User: The target is preprotein translocase subunit SecB from Listeria: MKLELIAMTVNELNMVRVGYDDTKIGSEYSDVEIVEIDLADEGEGYFELIFKTGAQIDDLLYYSASIQAKIVAHEIDNETFESEITENIDEAAMPLFAKASQLLTNLSAEVSPIPQIVLFSANYDDSQD

The starting nanobody, numbered sequentially along the chain, is: EVQLQASGGGFVQPGGSLRLSCAASGYTVSRIHVGWFRQAPGKEREFVSAITNSGSGDTYYADSVKGRFTISRDNSKNTVYLQMNSLRAEDTATYYCAPVVLFGSGSFFPVRDYWGQGTQVTVSS

Structure prediction before any mutation:
């Protein structure tokens, strides 16, 4: 399967400063959803990914974002297309994670006196037992 | 149709053990990352453990379960297991398995919002 990103839309981008008295503003979450799975002619398919995330950075910031990508898949097997998407999900989701990281990190420099790094990839943390 | 189905829950006393199973259909379990999640009443779902699609199958655990839970994969049975030892009352929840996205170290995002019915684990004296 070969993936072609054809569009990416930022559906929500929000960042607020945390208030003095309350260190929790919203829920913490991150998930990817596969939507609009559709077969086209002759070993081509279409799907969309939605990455949604919300989190708080210490007593400083709360952010939330929703980013949606439209993807064409080439050289697919029509009978196994859905499982092939899941088997290749890391590659398919990477552009959304990179976009979210860029946007939220840049936005933190406008909302906070000190920029905050927001990453959904790039560094391995060896907290595994 | 593709599915991951969790089973093997039950009632157990504190300090007891259970083994959960995540049986795959429509997936080859070694080709996807598989994660375990749990949800207690009135709480949000939380990550428990994951195993990657690598040949060795790297494993990851939430801090609250490290040293007590062990994830494993049996490719011949197309199944992922969660061995839960030294169970505590706070482990009481419905347990779900799902495909996950591995991103960075220990960042596991569920791929689909369909979890099936899950399997209930109740730890009580």
């Amino acid at each position: 399967m070969k993936l072609e990103l054809i569009a990416m839309t930022v559906n929500e981008l929000n960042m607020v400063r945390v208030g003095y008295d309350d260190t929790k503003i919203g829920s913490e979450y991150s998930d990817v959803e596969i939507v609009e799975i559709d077969l086209a002619d002759e070993g081509e398919g279409y799907f969309e990914l939605i990455f949604k995330t919300g989190a708080q950075i210490d007593d400083l910031l709360y952010y939330s974002a929703s980013i949606q990508a439209k993807i064409v898949a080439h050289e697919i097997d029509n009978e196994t297309f859905e499982s092939e998407i899941t088997e290749n999900i890391d590659e398919a989701a990477m552009p959304l994670f990179a976009k979210a990281s860029q946007l939220l990190t840049n936005l933190s420099a406008e909302v906070s006196p000190i920029p905050q790094i927001v990453l959904f990839s790039a560094n391995y943390d060896d907290s595994q037992d | 149709e593709v599915q991951l189905q969790a089973s093997g829950g039950g009632f157990v006393q504190p300090g007891g053990s259970l083994r959960l199973s995540c049986a795959a259909s429509g997936y080859t379990v070694s080709r996807i990352h598989v994660g375990w999640f749990r949800q207690a009443p009135g709480k949000e779902r939380e990550f428990v453990s994951a195993i990657t699609n690598s040949g060795s199958g790297d494993t990851y655990y939430a801090d609250s379960v490290k040293g007590r839970f062990t994830i494993s994969r049996d490719n011949s049975k197309n199944t992922v297991y969660l061995q839960m030892n030294s169970l505590r009352a706070e482990d009481t929840a419905t347990y779900y398995c799902a495909p996950v996205v591995l991103f960075g170290s220990g960042s596991f995002f569920p791929v689909r919002d369909y979890w099936g019915q899950g399997t209930q684990v109740t730890v009580s004296s």

Advisor: All structures and binding effects here come from computation, not experiment.

User: What does mutating the nanobody's Val100 to Lys do?

Advisor: Computed binding goes down. In CDR3, Val100 only grazes the target's Ile89, and with lysine the complex cannot be modelled reliably. A long, charged side chain may fit poorly beside that nonpolar residue.

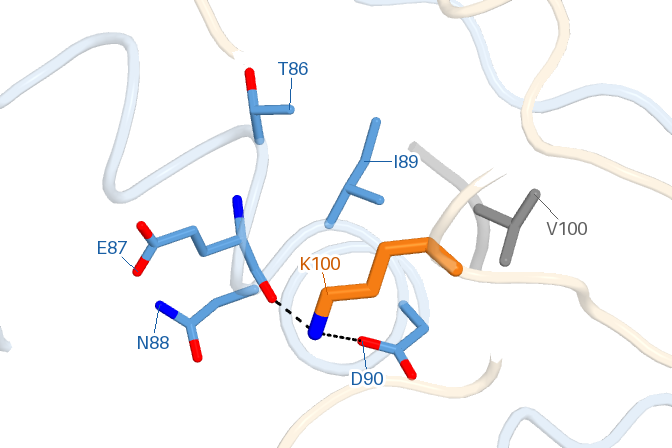
Val100 to Lys near target Ile89 and Asp90, with the old side chain gray, the new one orange and target residues blue. The close-ups each come from a single predicted structure, whose polar contacts are dashed; a bond that most other predictions lack is treated as absent in the text.

User: What about Gly26 to Lys with Tyr27 to Asp, in CDR1?

Advisor: The pair is expected to reduce affinity. Gly26 brushes the target's Ser83, while Tyr27 rests against helical Ser83 and Thr86. The variant has no dependable pose. Losing the ring may matter, but the mutations are not tested separately.

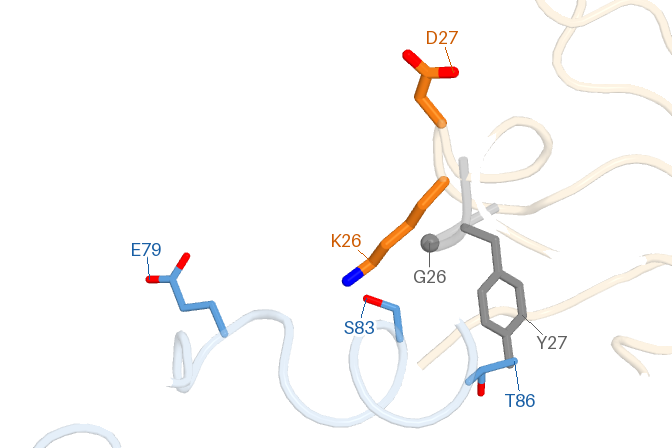
Gly26 to Lys and Tyr27 to Asp, overlaid on the reference pose near target Ser83 and Thr86.

User: And Leu102 to Gln with Phe103 to Asn?

Advisor: Computed binding drops. In CDR3, Leu102 hydrogen-bonds through its backbone to the target's Asp90, and Phe103 lies against target Phe97, Phe120 and Ser121. The variant's placement is uncertain, perhaps because polar amides replace nonpolar side chains by an aromatic patch.

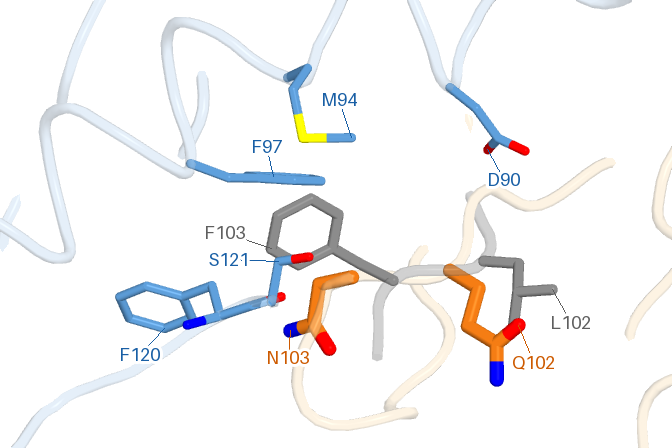
Leu102 to Gln and Phe103 to Asn, overlaid on the reference pose near target Asp90, Phe97 and Phe120.

User: How does Tyr27 to Arg with Pro99 to Asp fare?

Advisor: It is expected to reduce affinity, and no clear pose emerges. Both original rings, in CDR1 and CDR3, touch the target's Thr86. Charged replacements may suit that spot poorly, though either could be responsible.

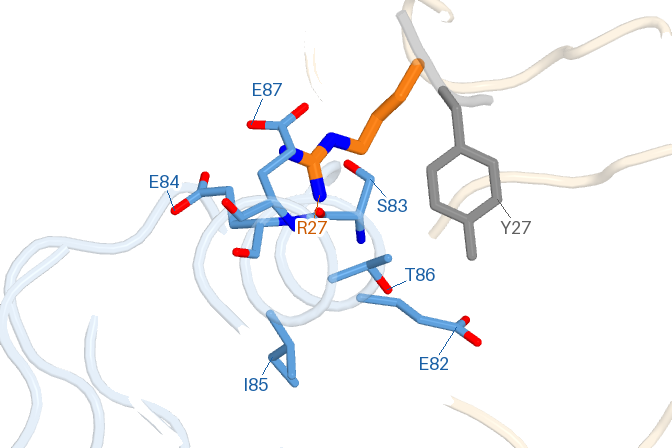
Tyr27 to Arg, overlaid on the reference pose near target Ser83 and Thr86.

User: What happens with Ile32 to Ala?

Advisor: Computed binding goes down. This CDR1 isoleucine sits against Thr86 and Glu87 on the target's helix. Alanine probably leaves that surface uncovered, and the model no longer places the nanobody with confidence.

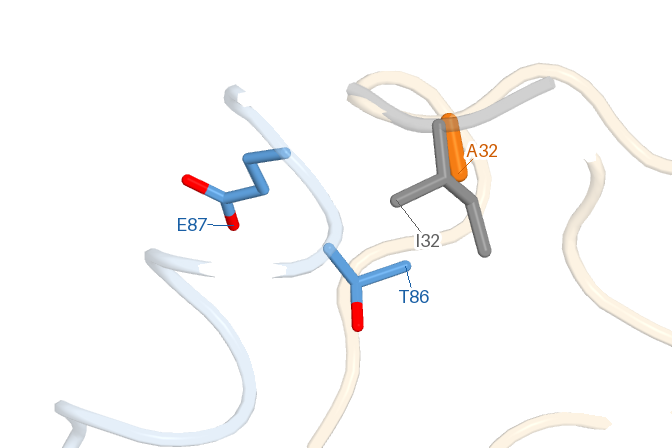
Ile32 to Ala, overlaid on the reference pose near target Thr86 and Glu87.

User: And Pro99 to Ala?

Advisor: Affinity is expected to fall, with the pose left unresolved. Proline touches the target's Thr86 and restricts its own backbone, so alanine may cost both packing and rigidity at the base of CDR3.

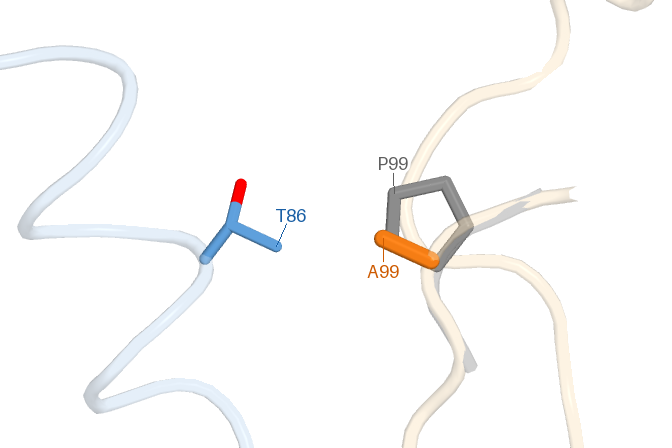
Pro99 to Ala, overlaid on the reference pose near target Thr86.

User: What about Pro99 to Ile with Phe109 to Ser?

Advisor: Computed binding declines, and the pose is unreliable. Besides replacing the proline at target Thr86, this removes a CDR3 ring nestled against target Ser30, Phe51 and Phe97. Serine is probably too small and polar there, though the proline's loss could suffice.

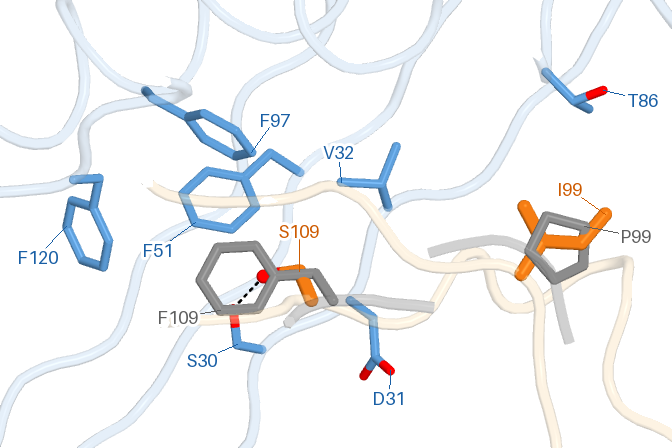
Pro99 to Ile and Phe109 to Ser near target Thr86, Phe51 and Phe97.

User: How about Phe103 to Leu with Val111 to Tyr?

Advisor: Together they are expected to reduce affinity, leaving no trustworthy pose. Leucine may cover target Phe97 and Phe120 less well, or tyrosine may crowd the spot where CDR3's Val111 meets Ile34 on a target strand.

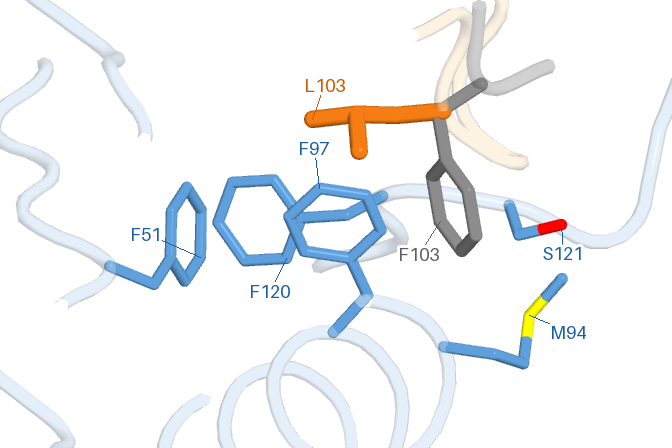
Phe103 to Leu, overlaid on the reference pose near target Phe97 and Phe120.

User: And Thr59 to Ser with Phe109 to Tyr?

Advisor: Computed binding goes down, without a settled pose. Thr59, in CDR2, has no steady target contact, so suspicion falls on the added hydroxyl near target Phe51 and Phe97. Burying it could be costly, but this variant doesn't isolate it.

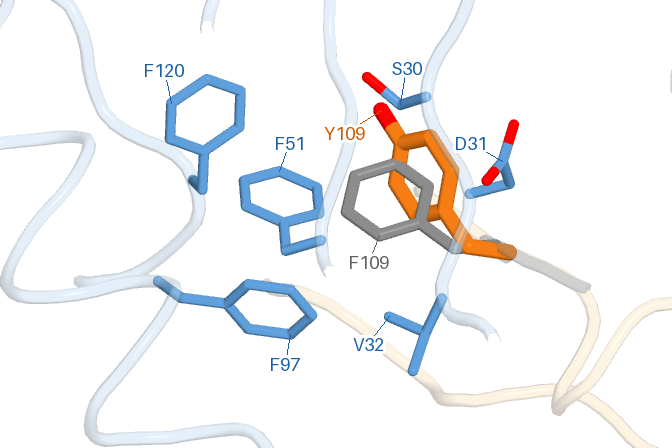
Phe109 to Tyr, overlaid on the reference pose near target Ser30, Phe51 and Phe97.

User: What does Gly55 to Ala do?

Advisor: Computed binding goes up sharply, and this variant becomes the reference. Neither residue at this CDR2 position steadily touches the target, so any effect is presumably indirect, perhaps a stiffer loop.

Elsewhere, the nanobody's Phe47 gains packing with target Tyr124, Ser107 a hydrogen bond to the backbone of target Ala122, and Arg112 a salt bridge with target Asp31. Val101 and Phe103 lose touch with target Asp90 and Ser121, respectively.

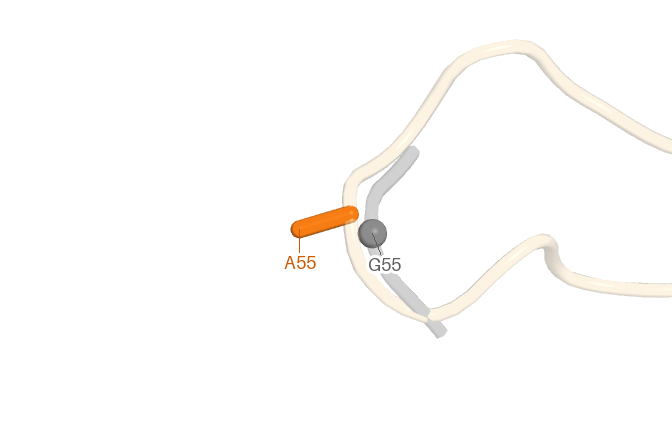
Gly55 to Ala, with no target residue close enough to draw.

User: What about Thr52 to Ile with Val101 to Ala?

Advisor: The pair is expected to enhance affinity, and both mutations join the reference. Position 52, in CDR2, makes no lasting target contact either way. In CDR3, Ala101 keeps valine's packing against target Ile89 and Phe97 but gives up Val32, while framework Glu44 now meets target Glu28. A smaller side chain may let the loop seat better, though this variant cannot apportion credit.

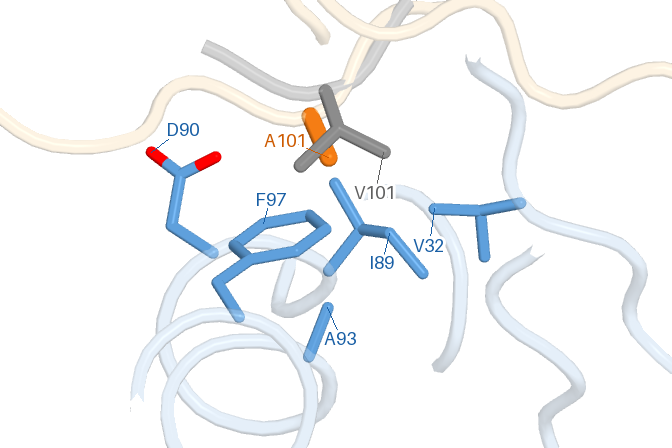
Val101 to Ala near target Val32, Ile89 and Phe97.

User: And Leu102 to Tyr?

Advisor: Computed binding goes down. Tyrosine keeps the backbone hydrogen bond to target Asp90 and reaches target Asn123, but the pose shifts. Although Phe103 picks up target Ala122, Ser107 loses its hydrogen bonds to the backbone of target Phe120 and Ser121, and Arg31 its salt bridge with target Glu87. The larger ring may displace the loop.

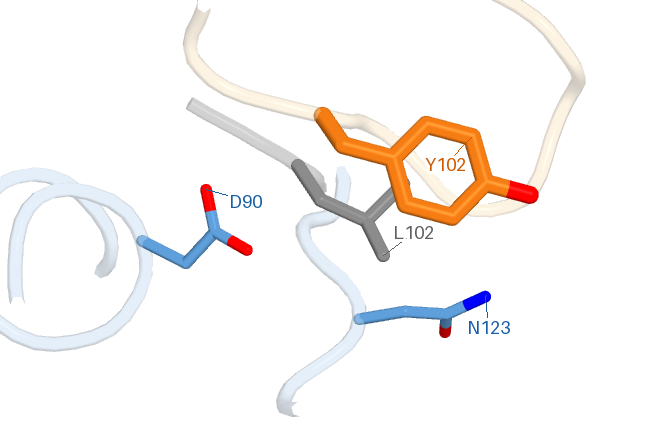
Leu102 to Tyr near target Asp90 and Asn123.

User: How does Ala101 to Val with Ser107 to Lys fare?

Advisor: It is expected to reduce affinity greatly. Valine adds contacts with target Val32 and Asp90, but lysine forfeits serine's hydrogen bonds and finds no steady partner. The nanobody shifts: Glu44 leaves target Glu28, and Phe103 trades target Met94 for Leu119.

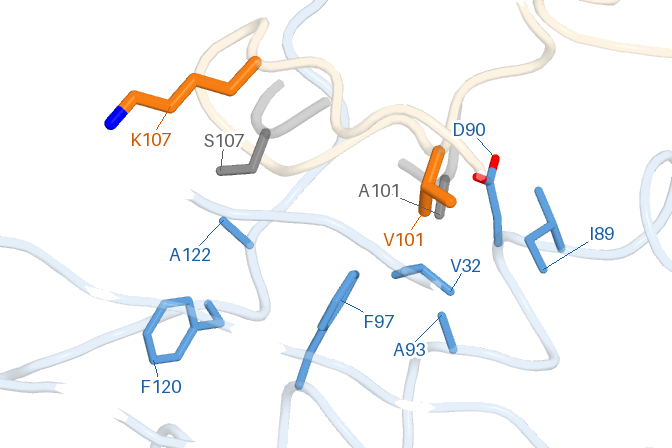
Ala101 to Val and Ser107 to Lys near target Ile89, Phe97 and Phe120.

User: What about Ser107 to Lys alone?

Advisor: Computed binding is essentially unchanged, so the reference keeps serine. Lysine lies against the target's loop at Phe120 and Ser121, which may offset the lost hydrogen bonds, and Arg31's salt bridge disappears. The preceding drop therefore points to Val101, at least in combination with lysine.

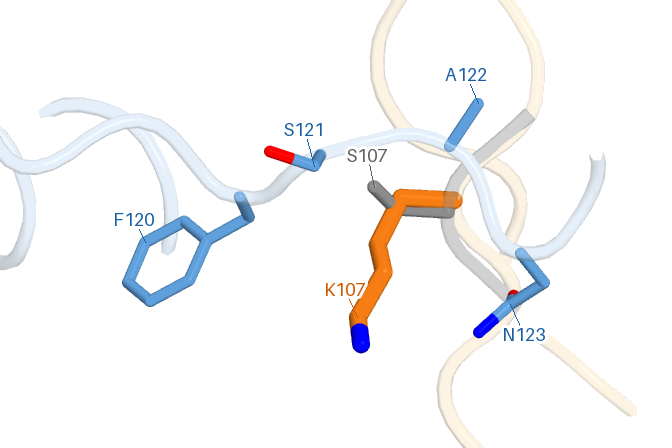
Ser107 to Lys near target Phe120 and Ser121.

User: And Arg112 to Tyr?

Advisor: Computed binding falls steeply, and the pose becomes uncertain. In CDR3, Arg112 lies against target Asp31 and pairs backbone to backbone with target Val32. Despite the target's Lys52 nearby, a flexible, positive side chain probably suits this acidic strand better than a ring.

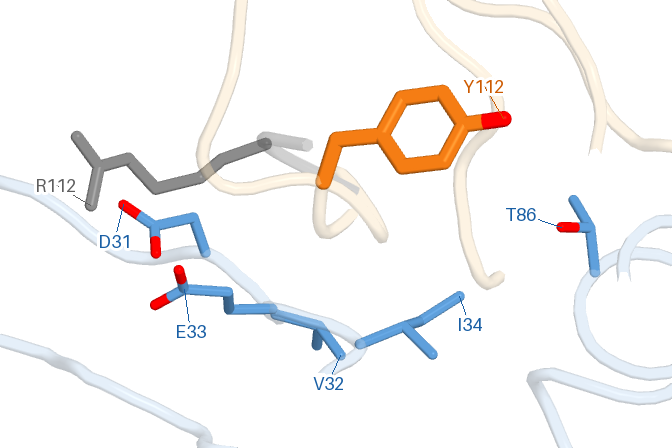
Arg112 to Tyr, overlaid on the reference pose near target Asp31, Val32 and Glu33.

User: What does Asp113 to Gly do?

Advisor: It is expected to enhance affinity, and the reference takes it on. This CDR3 aspartate touches target Glu33 and Ile34 and hydrogen-bonds to Ile34's backbone, but puts a negative charge beside Glu33. Glycine has no steady contact, and Arg31's salt bridge is lost. Relief of repulsion plausibly outweighs those losses.

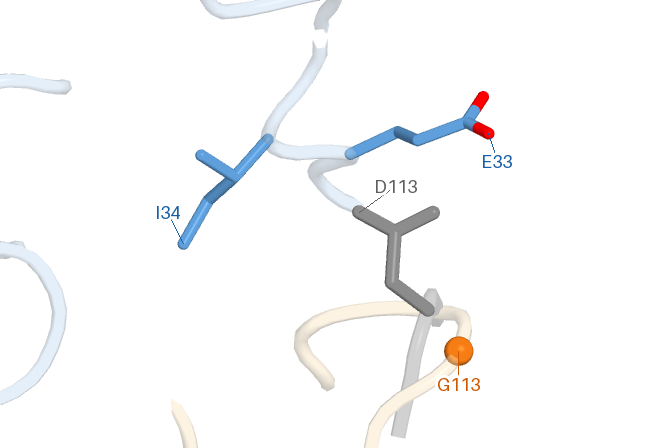
Asp113 to Gly near target Glu33 and Ile34.

User: Which design is best overall?

Advisor: The one combining Thr52 to Ile, Gly55 to Ala, Val101 to Ala and Asp113 to Gly. Its modelled interface is confident, and its computed binding is far above the starting design's.

Its sequence is: EVQLQASGGGFVQPGGSLRLSCAASGYTVSRIHVGWFRQAPGKEREFVSAIINSASGDTYYADSVKGRFTISRDNSKNTVYLQMNSLRAEDTATYYCAPVALFGSGSFFPVRGYWGQGTQVTVSS

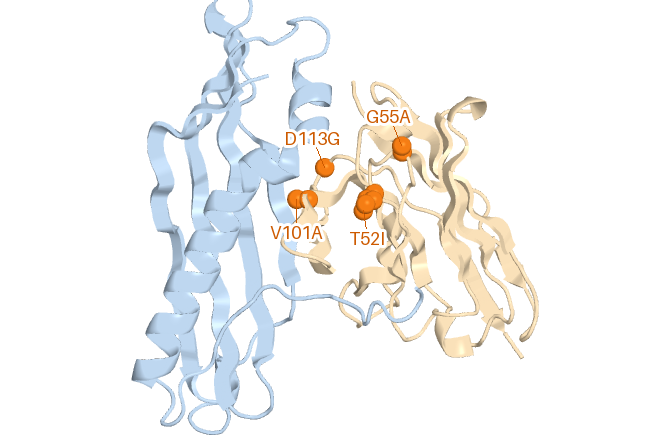
The whole final complex, with the target pale blue, the nanobody pale orange and mutated side chains as orange spheres.

User: What does this target want from a binder?

Advisor: The predictions favor a largely nonpolar CDR3, with Phe103 and Phe109 against the target's Phe97 and Phe120, and a small alanine at 101 by target Ile89. Along the target's helix, they favor keeping the nanobody's Tyr27, Ile32 and Pro99 around target Thr86, with His33 and the Leu102 backbone hydrogen-bonding to target Asp90, though some of these positions are varied only in pairs or not at all.

On the acidic strand, they favor the backbones of Pro110 and Arg112 pairing with target Val32, arginine's side chain by target Asp31, and glycine at 113. Ala55 is favored despite lacking direct contact, while 107 accepts serine or lysine.

They weigh against lysine at 100, extra bulk at 101 or 102, shrinking Ile32, replacing Pro99, tyrosine at 112, and a negative charge facing the target's Glu33.